# Designing a minibinder for an ArsR family regulator

A lone phenylalanine stands out in this mostly helical site, among alanines, leucines and a scattering of charged side chains. The target is an ArsR family transcriptional regulator from Actinomycetes, and the binder has 64 residues. All structures and effects on binding here are computed predictions, plausible perhaps, but not measurements.

Target sequence: MDESHLLAVVNARHLVDDLQTIRRGWESKITARRNSAVHRVADLLIKHPVINAQLVSDQLHIAIGNVYRYLDPLVEARIIVELTDQGRNRAWRSPEVLSALDAFTERAGRRALFA

Starting binder: RLSELFKSGEFIDLVKAMANADKEAVKKTLKKVYKELKKNGELTPKILRFLRFLSRSFGFNIED

In silico complex, binder last:
Amino acid sequence: MDESHLLAVVNARHLVDDLQTIRRGWESKITARRNSAVHRVADLLIKHPVINAQLVSDQLHIAIGNVYRYLDPLVEARIIVELTDQGRNRAWRSPEVLSALDAFTERAGRRALFA
Amino acid sequence: RLSELFKSGEFIDLVKAMANADKEAVKKTLKKVYKELKKNGELTPKILRFLRFLSRSFGFNIED
């Protein structure tokens, strides 16, 4: 009915397009075979741009001792970056996905502050 | 910051529902995001204000 509804729809569509573009761009960077769990981790990153081994193991049903071998190609391709402040609690983040989410919330949040 | 929103596994489903202008799907997913963040102690005042703004944009109150 009103302008805020329309803008929320448009901003959401922009984020969906951004995420699709990001995921599609990763296809050329991932050298693993088509059936490798590396691709499933990439899919997971779209939903969870910050991950640790336990989250990956739980969400993808991968034995936790095997998770790191699927993270390595993504780190090498610079799709994810390890967080350096965790010591033994290793975590990785997707800079591209986080940036797209930040841009979305900044656009939508700006209206929330002034509406 | 609104970075705690990204910790909800349901946030992407909310975004997809909004992109489709599906008010009922927005209501369902927004309430899931709200409940998940509240349960995890991640519902900051900024996030609550943002979620309330979204719910009003789609014609409902998040706490109903």

At the start, binder helix 1 lays L2 and F6 against the target's L98 to T105 stretch. Binder helix 2 brings F11 and V15 to target F104, and M18 and A19 to target A12. Binder helix 4 reaches toward both ends of the target chain through F50, F53, S57 and F58.

Each round makes substitutions in the current lead, the best binder so far, and is judged against it.

## Round 1: L2M + L5F + F6M

Problem: What does L2M + L5F + F6M, all in helix 1, do to the starting design?

Solution: Predicted affinity falls sharply. Binder F6 originally lies against target L98, L101, D102 and T105, while binder L2 and, marginally, L5 meet that same threonine. The variant cannot be placed reliably. Losing the ring at position 6 may matter, but the substitutions cannot be separated.

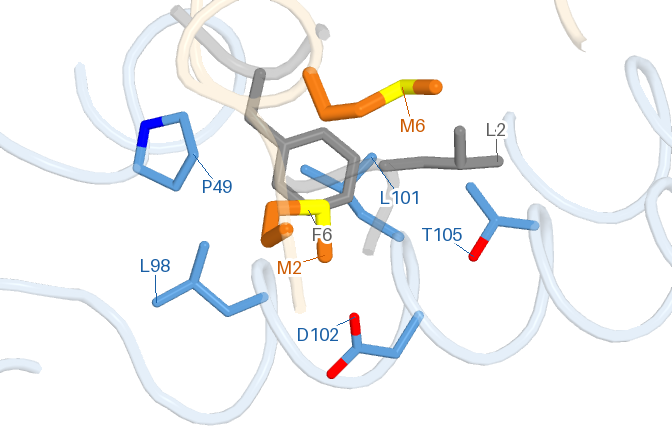
F6M and L2M near target L98, L101, D102 and T105, with old side chains gray, new ones orange and target residues blue. The close-ups each come from a single predicted structure, whose polar contacts are dashed; the text follows the consensus of the predictions, so the two can differ.

## Round 2: S55A

Problem: Does S55A, which removes a hydroxyl from helix 4, matter?

Solution: Predicted affinity rises, and this becomes the current lead. Neither side chain keeps a contact with the target, although binder M18 now reaches target A8. Alanine favors helices more than serine does, so the benefit may come from a steadier helix 4.

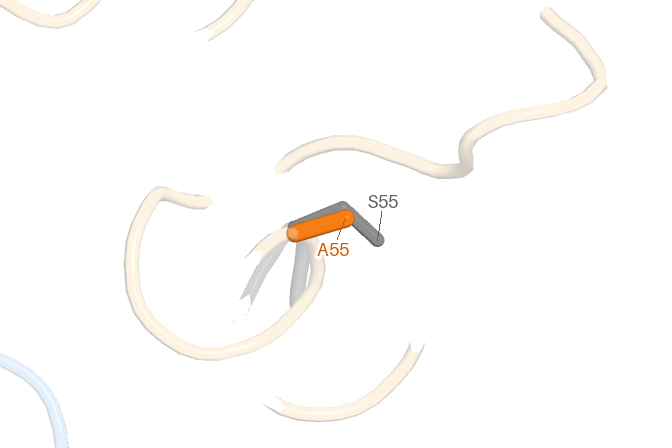
S55A, with no target residue near enough to draw.

## Round 3: F6Y + A19D + P45K

Problem: How does the more polar F6Y + A19D + P45K fare?

Solution: It is predicted to be very harmful. Binder Y6 adds hydrogen bonds to target L101, D102 and T105, and binder D19 forms a salt bridge with target R13. Position 45 stays off the interface. However, binder M18 loses target A8, A21 loses target V9, and S57 loses its hydrogen bond to target S4. Attractive local bonds may come with a poorer overall fit.

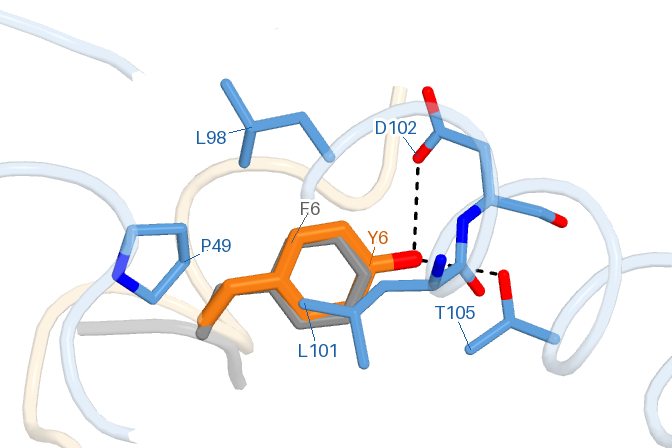
F6Y beside target L98, L101, D102 and T105.

## Round 4: M18I

Problem: What follows when M18I puts a branched side chain in helix 2?

Solution: Predicted affinity falls. Binder I18 keeps methionine's contacts with target A8 and A12 and adds target V9. Meanwhile binder A21 loses that valine, and S57 loses hydrogen bonds to target S4 and H5. Branching near the backbone may nudge these neighbors away.

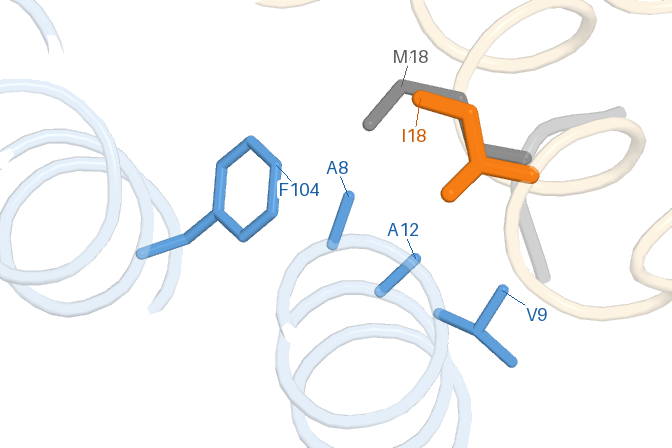
M18I among target A8, V9, A12 and F104.

## Round 5: L2I + A19L + R49F

Problem: What comes of the more hydrophobic L2I + A19L + R49F?

Solution: Predicted affinity falls steeply, and no dependable complex emerges. In the current lead, binder L2 meets target T105, binder R49 has no stable partner, and binder A19 nestles against target A12 and R13, hydrogen-bonding to the arginine through the backbone. Leucine may be too large for so close an approach.

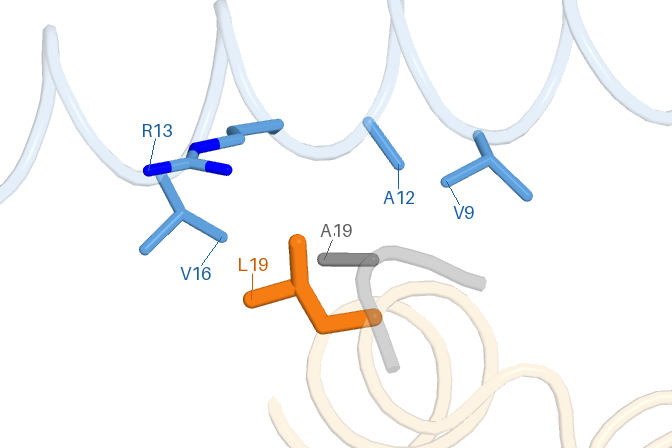
A19L near target V9, A12, R13 and V16.

## Round 6: F6L + K46Y + F53L

Problem: How does the binder respond to F6L + K46Y + F53L?

Solution: The set is predicted to be severely harmful, and the binder's placement becomes uncertain. It removes the rings that cover target L101, D102 and T105 (binder F6) and target R111 and A112 (binder F53). Binder K46 has no lasting contact to lose. Leucine plausibly cannot replace these broad, flat surfaces.

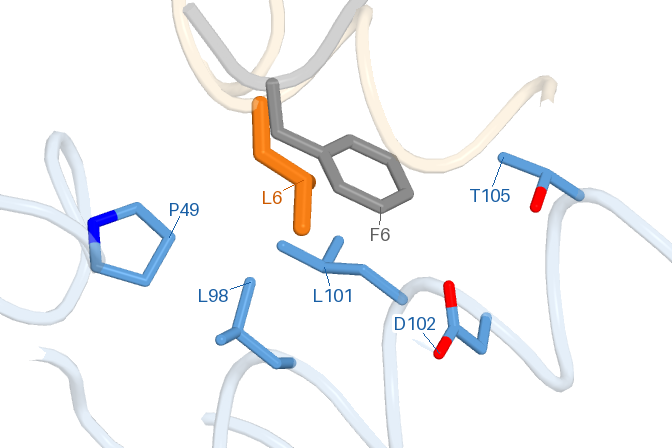
F6L beside target L98, L101, D102 and T105.

## Round 7: A19G + F50W

Problem: A19G + F50W shrinks one side chain and enlarges another, with what result?

Solution: A large fall in predicted affinity follows. Binder G19 keeps the backbone hydrogen bond to target R13 but loses alanine's packing, and glycine may also loosen the helix. Binder W50 keeps target A108 while exchanging target T105 for F104 and A112. Binder A21 and F58 both lose target V9. Either substitution could be responsible.

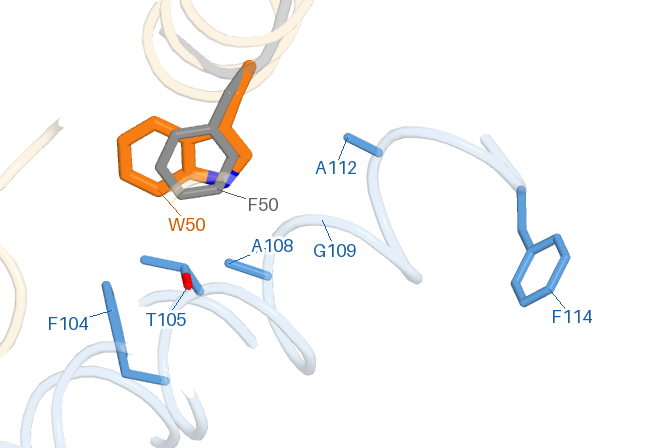
F50W among target F104, T105, A108 and A112.

## Round 8: F6K + G9P

Problem: What is the effect of F6K + G9P, in helix 1 and the following loop?

Solution: The pair is predicted to be harmful. Binder K6 touches only target L98, abandoning the ring's contacts with target L101, D102 and T105. Binder P9 rests on target H48, which glycine only grazes. That gain probably does not repay the lost aromatic packing.

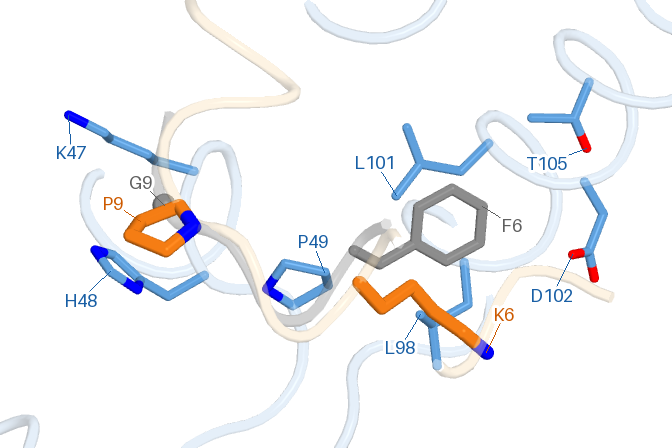
F6K and G9P near target H48, L98, L101, D102 and T105.

## Round 9: L5V + A19R + K46R

Problem: Where does L5V + A19R + K46R take the design?

Solution: Predicted affinity falls a long way, with no trustworthy arrangement of the two chains. Binder L5 and K46 contribute little direct contact beforehand, so suspicion rests on A19R, which would put a long, positive side chain beside target R13.

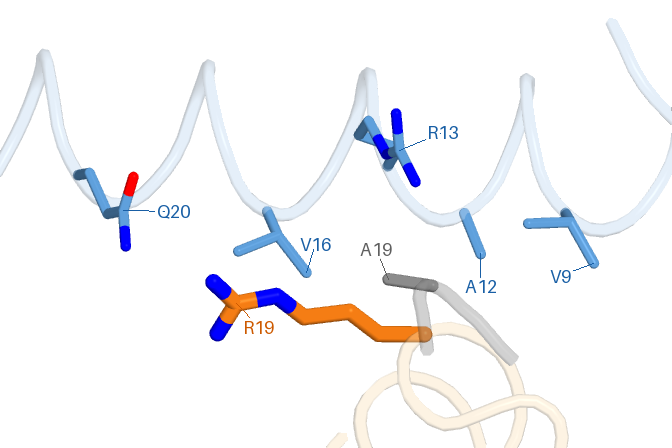
A19R near target A12, R13, V16 and Q20.

## Round 10: F6Y + I12A

Problem: What happens with F6Y + I12A?

Solution: This is predicted to be strongly harmful. Binder Y6 again hydrogen-bonds to target L101, D102 and T105, and binder A12 still touches target K47. Yet binder V15 loses target A12 and F104, while binder M18 moves from target A8 to F104. Shortening the side chain at position 12 may let helix 2 settle differently.

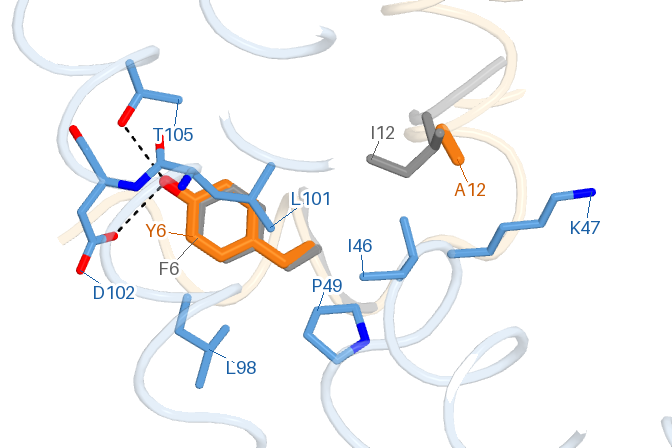
F6Y and I12A with target K47, L101, D102 and T105.

## Round 11: F11M + K16F

Problem: F11M + K16F moves an aromatic ring along helix 2. How does it do?

Solution: Predicted affinity falls. Binder F11 sits against target L101 and F104, whereas methionine holds no consistent contact. Binder F16 engages target V16, which lysine only brushes. Binder S3 gains a hydrogen bond to target D102, and binder F6 trades that aspartate for target F104. These additions apparently cannot replace the ring at position 11.

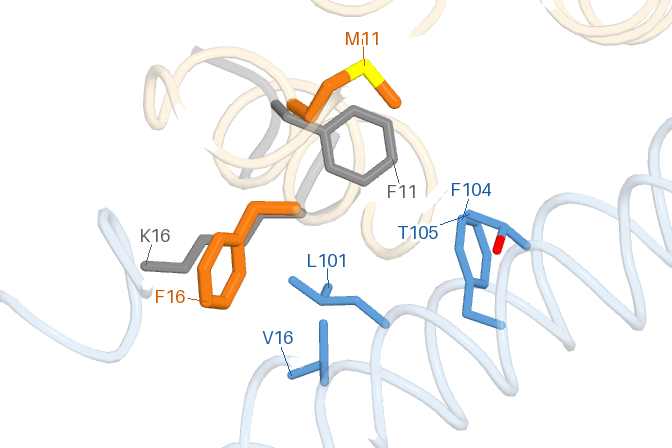
F11M and K16F with target V16, L101, F104 and T105.

## Round 12: L2Y + F6Y

Problem: What do the tyrosines of L2Y + F6Y do in helix 1?

Solution: They are predicted to be helpful, and join S55A in the current lead. Binder Y2 keeps target T105 and extends to G109, while binder F53 gains target A115. Binder Y6 retains the ring's packing, adds target L98, and hydrogen-bonds to target D102 and T105 and the backbone of L101 and D102.

Tyrosine seems suited to this partly polar patch. Still, the same bonds appear in rounds 3 and 10, so the credit belongs to the pair.

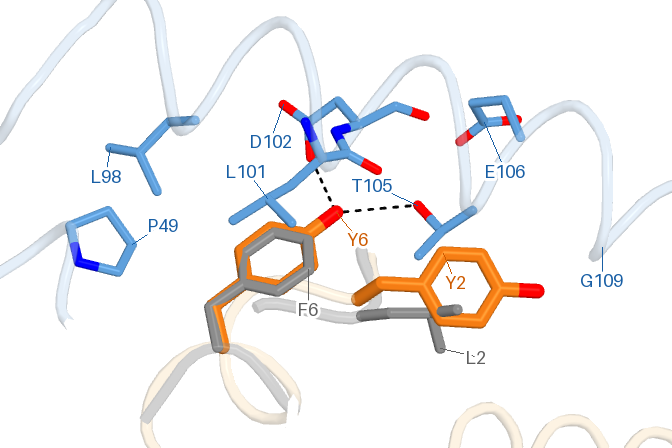
F6Y and L2Y along target L98, L101, D102, T105 and G109.

## Round 13: I12Y + S57A

Problem: How does I12Y + S57A compare with the current lead?

Solution: Predicted affinity is about unchanged, and the pair is not kept. Binder Y12 spreads beyond target K47 to L19 and I46. Binder A57 still touches target S4 but lacks the backbone hydrogen bond to target H5. Binder D13 loses its salt bridge with target K47, and binder V15 loses target F104. Gains and losses may cancel.

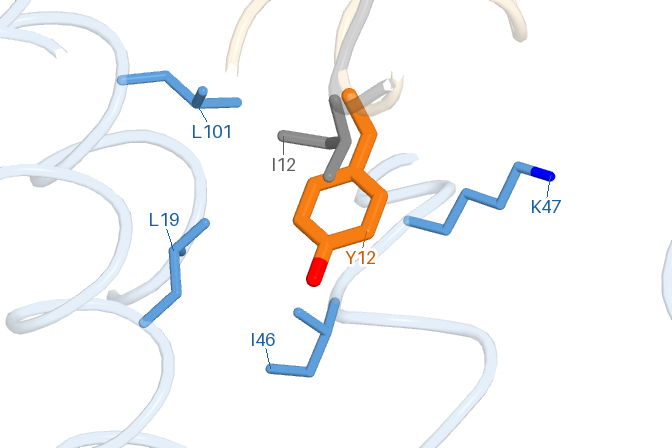
I12Y near target L19, I46, K47 and L101.

## Round 14: A19Y

Problem: What does A19Y do on its own?

Solution: Predicted affinity falls sharply. Binder Y19 keeps the backbone hydrogen bond to target R13 and reaches V16, but leaves target A12. Binder V15 loses target F104, and new contacts from binder Y2 and K46 to target E106 evidently do not compensate. This isolated substitution supports the inference that position 19 fits a methyl group better than a bulky side chain.

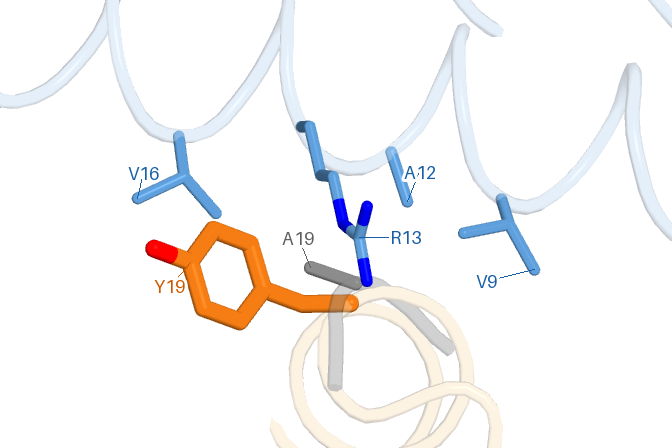
A19Y beside target V9, A12, R13 and V16.

## Round 15: S3M + F50L + S57A

Problem: What results from S3M + F50L + S57A, in helices 1 and 4?

Solution: The set is predicted to be harmless but no real gain, so the current lead stays. Binder M3 reaches target L98, where serine has no regular contact. Binder L50 keeps target T105 and A108 but loses G109, and binder A57 preserves serine's contacts. Neither the ring at 50 nor the hydroxyl at 57 appears essential.

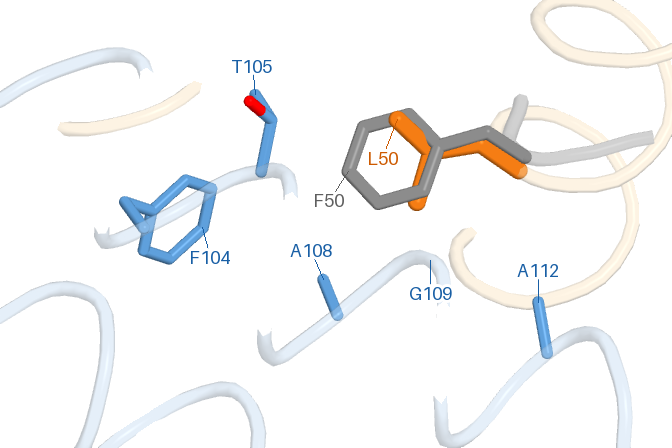
F50L near target T105, A108 and G109.

## Round 16: F53M + S57G

Problem: How does helix 4 take F53M + S57G?

Solution: The pair is predicted to be very harmful. Binder M53 keeps target A112 and adds A108, but gives up the ring's contacts with target R111 and A115. Binder G57 only skims target S4 and H5, where serine packs and hydrogen-bonds. Lost surface and a more flexible helix could both contribute.

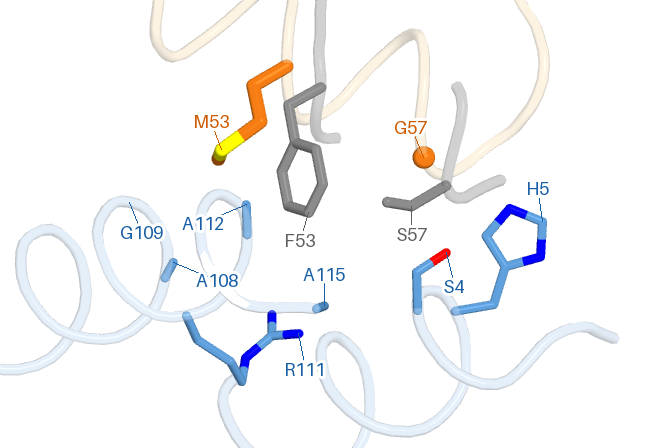
F53M and S57G with target S4, H5, R111, A112 and A115.

## Round 17: A21D + F50L + S57A

Problem: What is the outcome of A21D + F50L + S57A?

Solution: Predicted affinity rises, and all three enter the current lead. Binder D21, in the loop after helix 2, keeps alanine's contact with target V9 and adds a hydrogen bond to target H5. Binder L50 now touches only target A108, and binder A57 only target S4. Comparison with round 15 points to aspartate, a good hydrogen-bond acceptor for histidine, although S3M also differs between the two.

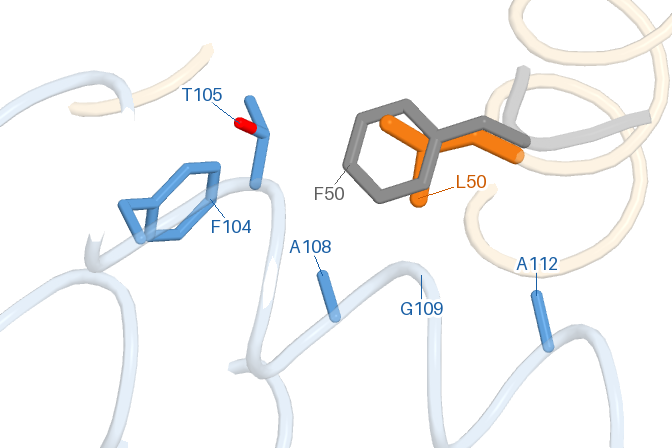
F50L beside target F104, T105, A108, G109 and A112.

## Round 18: F11W + M18Q + D21L

Problem: What does F11W + M18Q + D21L do to helix 2 and its loop?

Solution: Predicted affinity falls steeply, leaving no reliable model of the complex. Tryptophan may crowd target L101 and F104, where binder F11 sits. Glutamine puts a polar group where binder M18 meets target A12, and leucine cannot reproduce aspartate's hydrogen bond to target H5. Any of these could contribute.

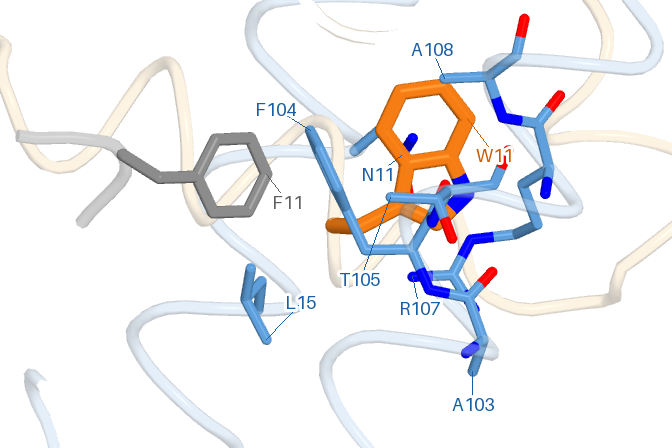
F11W laid onto the earlier design's pose, near target L15, F104, T105 and A108.

## The resulting design

The best design is the one from round 17, carrying L2Y + F6Y + A21D + F50L + S55A + S57A. Its predicted affinity is far above the starting design's, and its interface is modelled with confidence.

Final binder: RYSELYKSGEFIDLVKAMANDDKEAVKKTLKKVYKELKKNGELTPKILRLLRFLARAFGFNIED

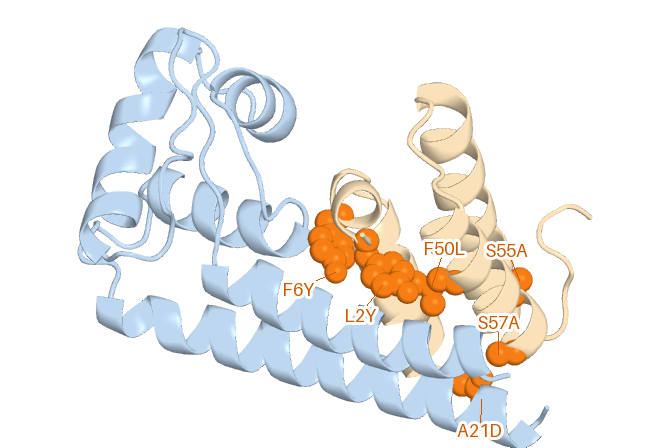
The whole final complex, with the target pale blue, the binder pale orange and side chains that differ from the start as orange spheres.

## What this target wants

The predictions favor broad hydrophobic packing with a few polar anchors. In binder helix 1, they favor Y2 and Y6 together around target T105, with Y6 also hydrogen-bonding to target L101 and D102. In helix 2, they favor binder F11 and V15 against target F104, and flexible M18 and small A19 against target A12. Binder D13 and D21 supply acidic partners for target K47 and H5, respectively.

In helix 4, the favored design keeps binder F53 against target R111, A112 and A115, and binder F58 against target H5, A8 and V9, though position 58 is never varied. Leucine at 50 and alanine at 57 appear sufficient, and alanine at 55 is predicted to help without touching the target.

The predictions argue against replacing binder A19, branching at position 18 with isoleucine, or removing the rings at 6, 11 and 53, although much of that evidence comes from combined substitutions. They also give little reason to pursue a new contact that unseats existing ones.